The target was a toxin-antitoxin system antitoxin component (TIGR02293 family) from Rhizobiaceae, or possibly one domain of it.

Target sequence: MNVRKGTPPVISEAQIMTKAAVIAADRLGLDTATFATTIGVSETRIVEMTRLEDLLRKGTPPFERALLLIRLFRTLKHAGDEITARKWLHEQNDAMGCRPIEMVTEPDNLGKLIRHLEDEAMAREPGCMDGVQ

Starting antibody Fv, with heavy (HC) and light (LC) chains each numbered sequentially: VH: EVQLQESGPSLVKPSQTLSLTCSVTGDSNTKYSWSWIRKFPGNKLEYMGYIKSSGDTYYHPSLKSRISITRDTSKNQYYLQLNSVTTEDTATYYCARDGLEYWGQGTSVTVSS VL: DIVLTQSPATLSVTPGDSVSLSCRASQSIIFFLHWYQQKSHESPRLLIKYTDDLMSGIPSRFSGSGSGTDFTLSINSVETEDFGMYFCQQDVIPTTTFGGGTKLEIK

Here is the predicted structure of the unmutated complex.
């Protein structure tokens, strides 16, 4: 068990970030398969992360993608509630040309989507089809 | 429109088991997690644990040896058992749904000889 | 355990005043901080989830802000029904913890 020896009462950053990612995925309505694809791990690992039996490790690709997912959740709920954020994510978006969840599961597109939402700059993010042509 | 109501004894003797019931109306309970929280004298709140829709449970580590949370879905009821109580278990006990969005009215329990 | 420290312990105001209630976490909880109101003889009522997500049916005079370790609940133009206890709560750490509360009372 990777957190047990000599552990002070302070909760490790890895535990916090793993739990935060699990919460974000759940509240955004990602099922296990979608969550796994989004951060690039197996579905088995998602189950273990939910139990805090396997932790995201700083400096790895799954950790970096989990950070993006947490940021997406934070950004989307600014409009009032998680129901609105979940609905937006899973419904067809005419300006984007797809459902935003389709961008979330593509690694390069998730980062672009978040930058678009956070910056509101003109024409920063192309639509959903950039990575699928 | 979901409503939760706690019930059980108001007085329990030390070393006995505290048993409380949470009755739920106005909602299907098969898809939610249900939590137990208690408020000690002096306004300190402590999260005790939950039961998921799957039947899986989580218990606060400090209570894990003494606590049991169970359910009867046919009655829309959730149960808390806390074994070997002491005067330090005197509190108001609440049940709550999911992310603590809906709370019951609370039931006051005194542990005293 | 994550300790949530609420200040002030008591805040006395006149209806119509605007107030801010503080909650500070002993280590970062990112934005996973929630606010509850508990009036006398009532159970806690969830006001705000995830720092600033106002729950349905809660008046818009309530708002939340902050991140990391420092969080604020703001009430613009306090009304008589707003008096009572306010608690913060975090749920990102495996065991949920609550703050000690702030009592909002009439001056």
């Amino acid at each position: 068990m990777n957190v047990r020896k000599g552990t002070p009462p302070v909760i490790s950053e890895a535990q916090i970030m793993t739990k935060a990612a699990v919460i974000a995925a759940d509240r955004l309505g990602l099922d296990t398969a979608t969550f796994a694809t989004t951060i690039g791990v197996s579905e088995t690992r998602i189950v273990e992360m939910t139990r805090l039996e396997d932790l995201l490790r700083k400096g790895t690709p799954p950790f970096e993608r989990a950070l993006l997912l947490i940021r997406l959740f934070r950004t989307l709920k600014h409009a009032g509630d998680e129901i609105t954020a979940r609905k937006w994510l899973h419904e067809q978006n005419d300006a984007m040309g797809c459902r935003p969840i389709e961008m979330v599961t593509e690694p390069d597109n998730l980062g672009k989507l978040i930058r678009h939402l956070e910056d509101e700059a003109m024409a920063r993010e192309p639509g959903c089809m950039d990575g699928v042509q | 429109e979901v409503q939760l109501q706690e019930s059980g004894p108001s007085l329990v003797k030390p070393s006995q088991t505290l048993s409380l019931t949470c009755s739920v109306t106005g909602d299907s309970n098969t898809k939610y997690s249900w939590s137990w929280i208690r408020k000690f004298p002096g306004n300190k709140l402590e999260y005790m644990g939950y039961i998921k829709s799957s039947g899986d449970t989580y218990y606060h580590p400090s209570l894990k040896s003494r606590i049991s949370i169970t359910r009867d879905t046919s009655k829309n009821q959730y149960y808390l058992q806390l074994n070997s109580v002491t005067t330090e278990d005197t509190a108001t006990y609440y049940c709550a749904r999911d992310g603590l969005e809906y709370w019951g009215q609370g039931t006051s329990v005194t542990v005293s000889s | 355990d994550i300790v949530l420290t609420q200040s002030p312990a008591t805040l006395s105001v006149t209806p119509g005043d605007s107030v801010s209630l503080s909650c500070r976490a002993s280590q970062s909880i990112i934005f996973f901080l929630h606010w509850y109101q508990q009036k006398s003889h009532e159970s806690p009522r969830l006001l705000i989830k995830y720092t600033d997500d106002l729950m349905s049916g809660i008046p818009s005079r309530f708002s939340g802000s902050g991140s990391g370790t420092d969080f604020t609940l703001s009430i613009n133009s306090v009304e008589t029904e707003d008096f009572g206890m306010y608690f913060c709560q975090q749920d990102v750490i495996p065991t949920t913890t609550f703050g000690g509360g702030t009592k909002l009372e009439i001056k």

All structures and effects on binding described here were computed, not measured.

## Variant 1: HC D98G and LC I93V

HC Asp98, in CDR-H3, formed a salt bridge with target Arg27, while LC Ile93, in CDR-L3, lay against target Ile11 and Ile16. The predicted outcome of the two mutations for target engagement was a large loss relative to the starting design. No reliable binding pose emerged. Removing a charge pair or trimming a hydrophobic contact could each have been responsible.

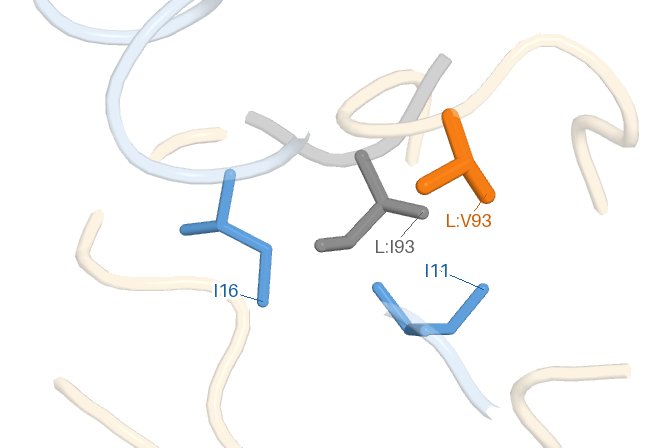
LC I93V near target Ile11 and Ile16, with the old side chain gray, the new one orange and target residues blue. These views use one predicted model apiece and draw its polar contacts as dashes; the text counts only contacts that most of the models share.

## Variant 2: HC E101D

HC Glu101, in CDR-H3, had no persistent contact with the target. Shortening it to aspartate left predicted binding about the same. Aspartate kept the charge and also made no lasting contact, which probably explained the indifference. The starting design remained the running best.

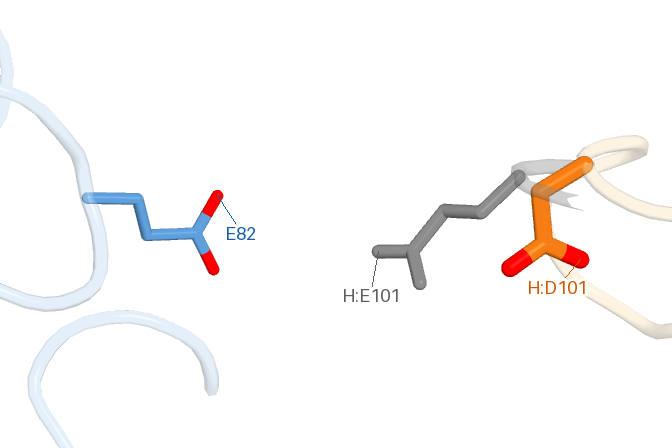
HC E101D with target Glu82.

## Variant 3: LC F31I

LC Phe31, in CDR-L1, rested against target Ile70, Phe73, Arg74 and Lys77. Modelled with the target, the F31I variant appeared a far weaker binder. Its placement was uncertain, but a smaller, branched side chain probably could not cover this helical surface as the flat ring had.

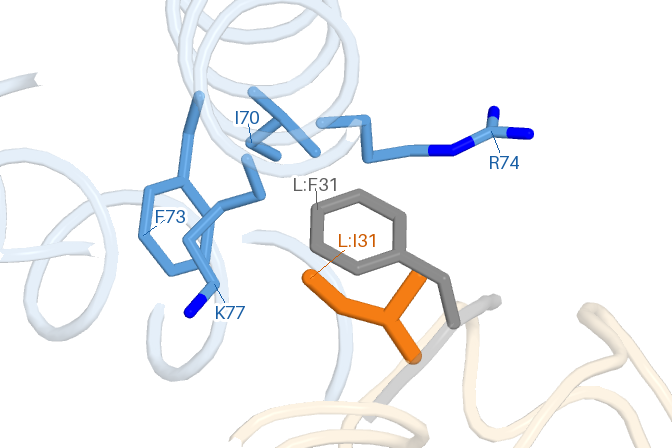
LC F31I with target Ile70, Phe73, Arg74 and Lys77.

## Variant 4: LC I93Q

Here LC Ile93, the neighbor of target Ile11 and Ile16, was changed alone. The computed result of I93Q was a steep loss of engagement. The complex could not be modelled with confidence, and a polar amide was plausibly a poor partner for two isoleucines.

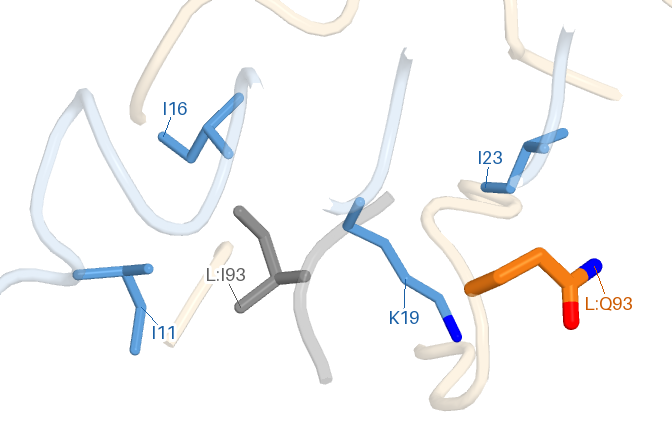
LC I93Q laid onto the earlier design's pose, with target Ile11, Ile16, Lys19 and Ile23.

## Variant 5: LC Y50L and D91N

LC Tyr50, in CDR-L2, packed against target Phe73 and Lys77 and made a backbone hydrogen bond with the latter. LC Asp91, in CDR-L3, only grazed target Lys19 and Ile23. Together the mutations made predicted binding much weaker. No dependable pose was found, and the loss of the ring could not be separated from that of the charge.

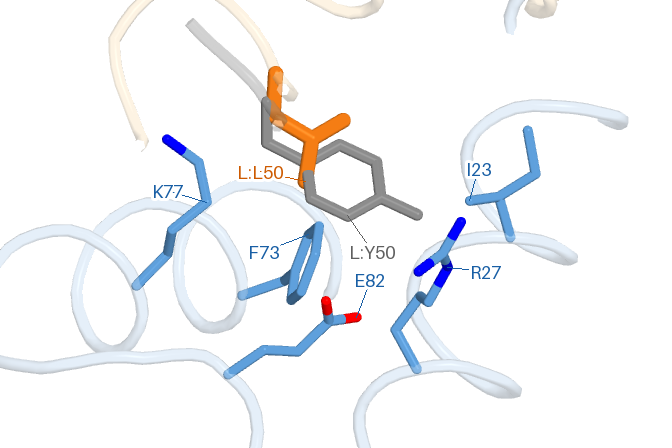
LC Y50L with target Ile23, Arg27, Phe73, Lys77 and Glu82.

## Variant 6: LC Y50N

This mutation isolated LC Tyr50 and its contacts with target Phe73 and Lys77. In the model, the asparagine variant seemed a much poorer binder. It had no well-defined pose, suggesting that hydrogen-bonding ability could not replace the broad aromatic surface.

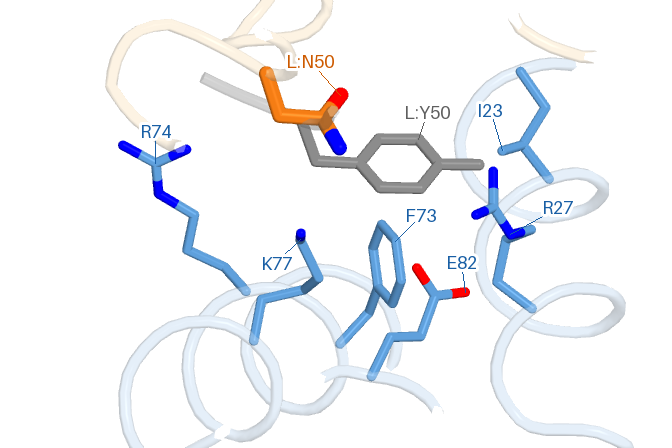
LC Y50N with target Ile23, Arg27, Phe73, Arg74, Lys77 and Glu82.

## Variant 7: LC S28H and K49R

LC Ser28, in CDR-L1, brushed target Ile16, and the framework residue LC Lys49 lightly touched target Lys77. The predicted effect on engagement was a large loss. No trustworthy pose resulted, and such marginal contacts did not explain why, although either larger side chain might have crowded the interface.

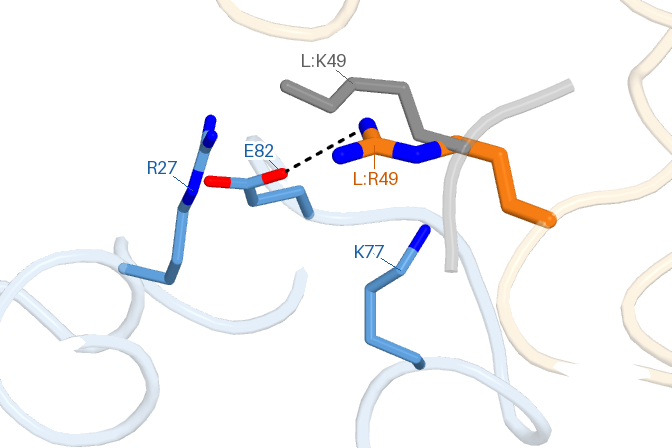
LC K49R with target Arg27, Lys77 and Glu82.

## Variant 8: LC Y50A

The ring of LC Tyr50, beside target Phe73 and Lys77, was cut back to a methyl group. Y50A made computed binding far weaker. Again the pose was unresolved. Alanine, asparagine and leucine (the last in a double mutant) all lacked the ring, pointing to a need for a large aromatic side chain.

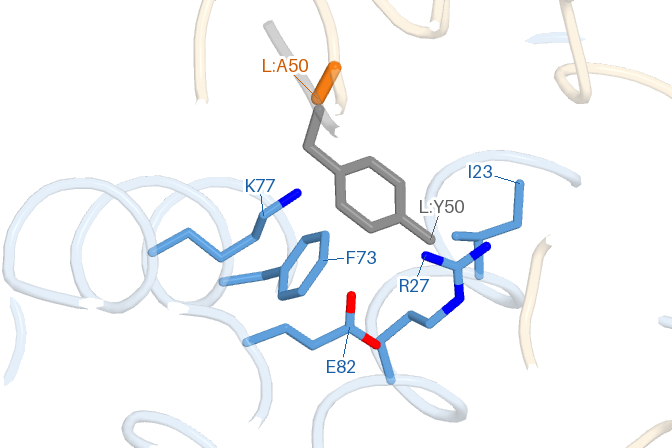
LC Y50A with target Ile23, Arg27, Phe73, Lys77 and Glu82.

## Variant 9: LC M55L

LC Met55, in CDR-L2, made no consistent contact with the target. The modelled M55L variant appeared a stronger binder and became the running best. Leucine made no stable contact either, so the contacts left the gain unexplained; an indirect effect on the loop was possible.

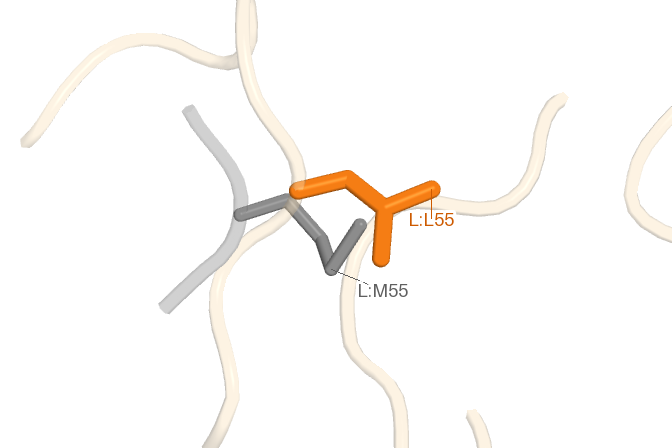
LC M55L, with no target residue close enough to be drawn.

## Variant 10: LC F32L

LC Phe32, in CDR-L1, sat against target Ala20 and Ile23. The predicted outcome of F32L was better engagement, and it joined M55L in the running best.

The pose shifted, placing LC Leu32 against target Ile16, Lys19 and Ala20. LC Ile30 also reached target Ala20, and LC Phe31 reached both that residue and target Ile23. LC Gln27 lost its hydrogen bond to the target Ile11 backbone, and LC Tyr50 left target Phe73, but LC Lys49 moved away from the like charge of target Arg27. The compact leucine may have let the whole loop settle more closely on the helix.

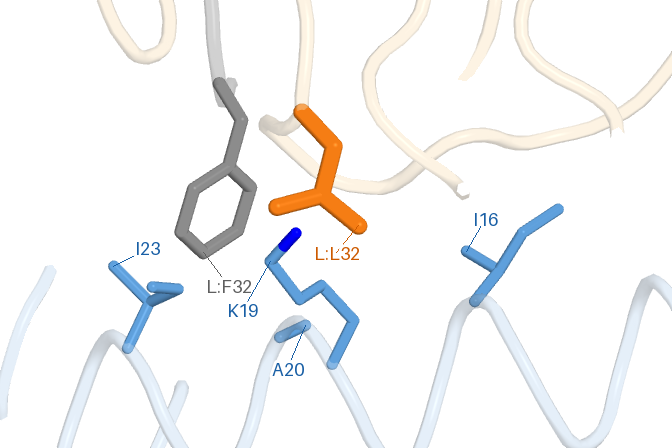
LC F32L with target Ile16, Lys19, Ala20 and Ile23.

## Variant 11: LC D52K

In the running best, LC Asp52 of CDR-L2 formed salt bridges with target Arg74 and Lys77. Reversing its charge made predicted binding far weaker. No credible pose remained, probably because lysine replaced attraction to this basic patch with repulsion.

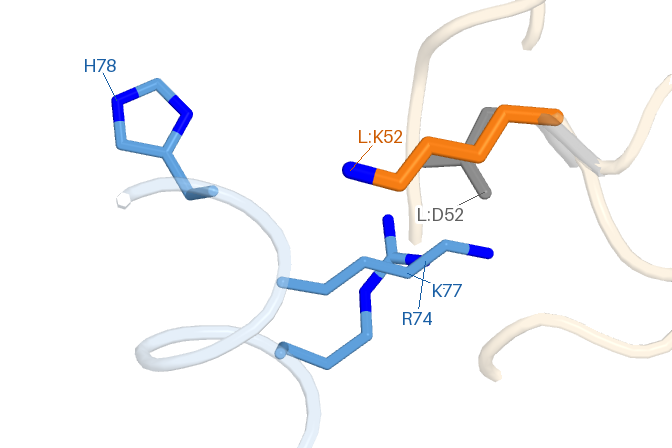
LC D52K laid onto the earlier design's pose, with target Arg74, Lys77 and His78.

## Variant 12: LC I30L and V92A

LC Ile30 contacted target Ile16, Met17, Ala20 and Ile70, while LC Val92, in CDR-L3, contacted target Gln15 and Ile16. In the modelled complex, this variant seemed a stronger binder, and both mutations were carried into the running best.

LC Leu30 kept its predecessor's contacts except target Ile70, and LC Ala92 kept only target Ile16. LC Leu32 lost target Ile16, whereas LC Ile93 gained it along with target Ser12. The pair may have made room for LC Ile93, though neither mutation could be credited alone.

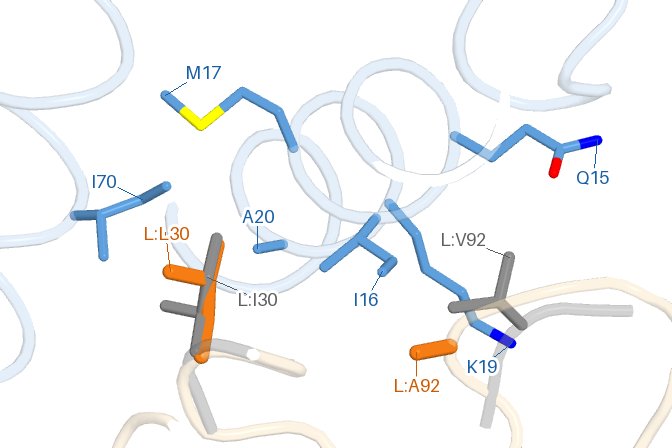
LC I30L and V92A with target Gln15, Ile16, Met17, Lys19, Ala20 and Ile70.

## Variant 13: LC I93T

LC Ile93 now nestled against target Ser12, Gln15 and Ile16. The computed consequence of I93T was a large loss of engagement. Threonine touched target Ile11 instead. It retained the branching of isoleucine but was probably too small and polar to fill the same site.

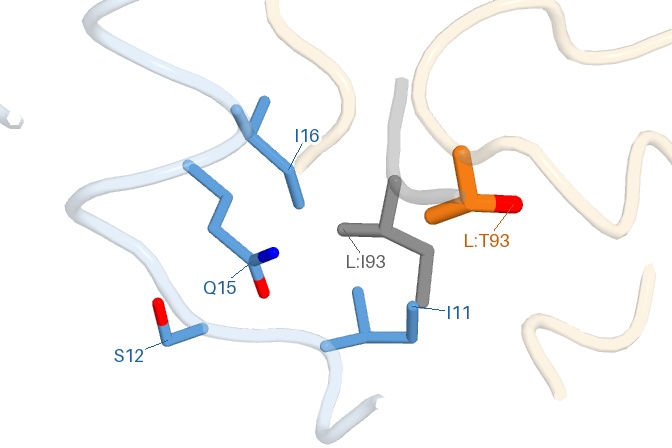
LC I93T with target Ile11, Ser12, Gln15 and Ile16.

## Variant 14: LC I93Y

The same LC isoleucine, against target Ser12, Gln15 and Ile16, was exchanged for an aromatic residue. I93Y made predicted binding much weaker. Tyrosine merely skimmed target Gln15, while LC Leu30 lost target Ala20 and LC Leu32 lost target Lys19. Taken with the earlier substitutions, this suggested that the site needed both the shape and the nonpolar character of isoleucine.

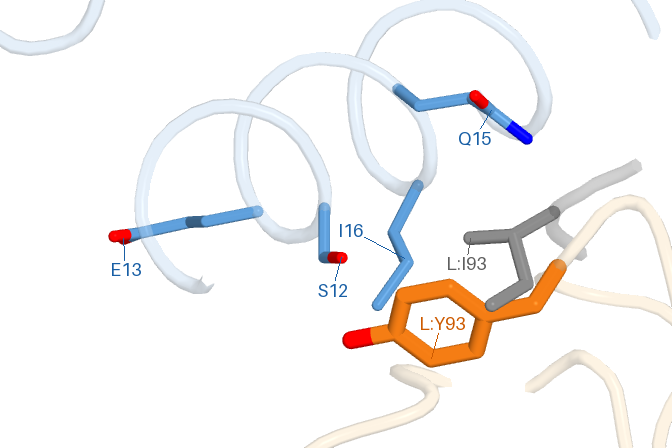
LC I93Y with target Ser12, Glu13, Gln15 and Ile16.

## Variant 15: LC T51Q and D91E

LC Thr51, in CDR-L2, lay at the fringe of target Arg74, and LC Asp91 held target Lys19 through a salt bridge and a backbone hydrogen bond. Modelled in complex, the variant appeared a far weaker binder than the running best.

LC Gln51 hydrogen-bonded to target Arg74, LC Glu91 kept both bonds to target Lys19 and added packing, and LC Asp53 gained packing against target Lys77. However, LC Asp52 lost its salt bridge to target Arg74, and LC Ile93 lost target Ser12 and Ile16. The longer side chains may have gained local contacts at the cost of more valuable ones.

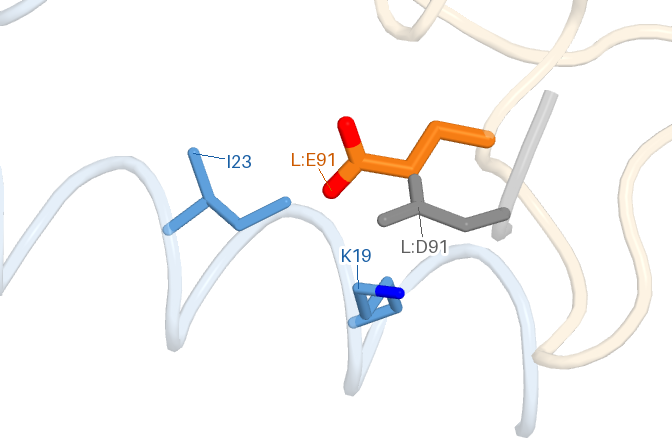
LC D91E with target Lys19 and Ile23.

## Variant 16: LC T51V and A92Y

LC Thr51 made only glancing contact with target Arg74, and LC Ala92 abutted target Ile16. The predicted outcome for engagement was a large loss.

LC Val51 remained peripheral. LC Tyr92 hydrogen-bonded to target Gln15 and packed against target Gln15, Lys19 and Leu52, and LC Ile2 reached target Ile16. Yet LC Gln27 lost a hydrogen bond to target Ser12, and LC Ile93 again lost target Ser12 and Ile16. The bulky ring may have displaced its neighbor, although it was not tested alone.

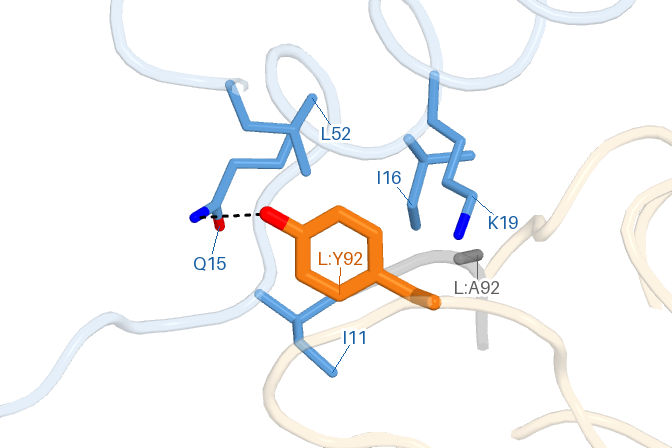
LC A92Y with target Ile11, Gln15, Ile16, Lys19 and Leu52.

## Variant 17: LC L32M

LC Leu32 rested on target Lys19 and Ala20. L32M made predicted binding weaker. Methionine additionally reached target Ile16 and Ile23, but LC Leu30 lost target Ala20 and LC Asp91 lost its salt bridge to target Lys19. Like phenylalanine, it may have extended too far for its neighbors to seat well.

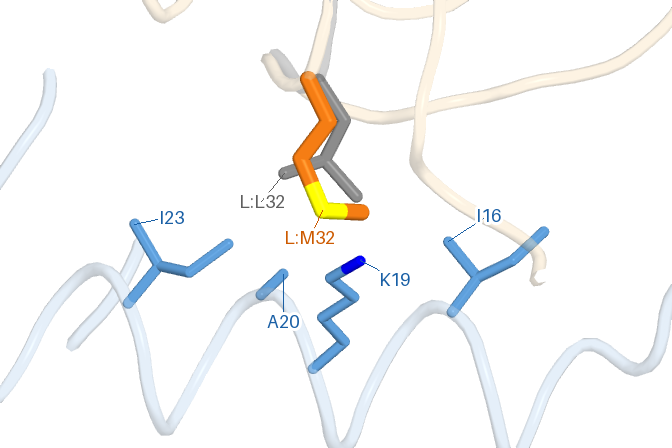
LC L32M with target Ile16, Lys19, Ala20 and Ile23, the old binder laid onto the new pose.

## What the predictions favored

The best design was variant 12, carrying LC I30L, F32L, M55L and V92A. It had a confidently modelled interface and was predicted to bind far better than the starting design.

Final sequence: VH: EVQLQESGPSLVKPSQTLSLTCSVTGDSNTKYSWSWIRKFPGNKLEYMGYIKSSGDTYYHPSLKSRISITRDTSKNQYYLQLNSVTTEDTATYYCARDGLEYWGQGTSVTVSS VL: DIVLTQSPATLSVTPGDSVSLSCRASQSILFLLHWYQQKSHESPRLLIKYTDDLLSGIPSRFSGSGSGTDFTLSINSVETEDFGMYFCQQDAIPTTTFGGGTKLEIK

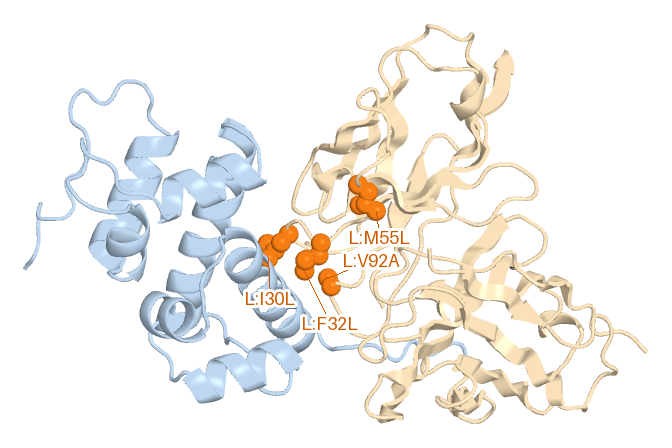
The whole final complex, with the target pale blue, the binder pale orange and the side chains that differ from the start as orange spheres.

The light chain carried the final interface. Along the target helix bearing Ile16, Met17 and Ala20, the predictions favored compact nonpolar side chains: leucine at LC 32, isoleucine at LC 93, and the jointly tested LC Leu30 and Ala92. They favored aromatic rings at LC Phe31, which spanned target Ala20, Ile23, Ile70, Phe73 and Arg74, and at LC Tyr50, which finally lay against target Ile23 and Arg27.

Acidic residues matched the surrounding positive charges. LC Asp52 paired with target Arg74 and Lys77, LC Asp53 (never varied) with target Arg27 and Lys77, and LC Asp91 with target Lys19. LC Gln27 added a hydrogen bond to target Ser12.

The predictions argued against removing either ring, placing a positive charge at LC 52, replacing LC Ile93 or, less certainly, adding bulk at LC 92. Above all, they favored side chains that let their neighbors fit, since new contacts at one position repeatedly failed to make up for those lost elsewhere.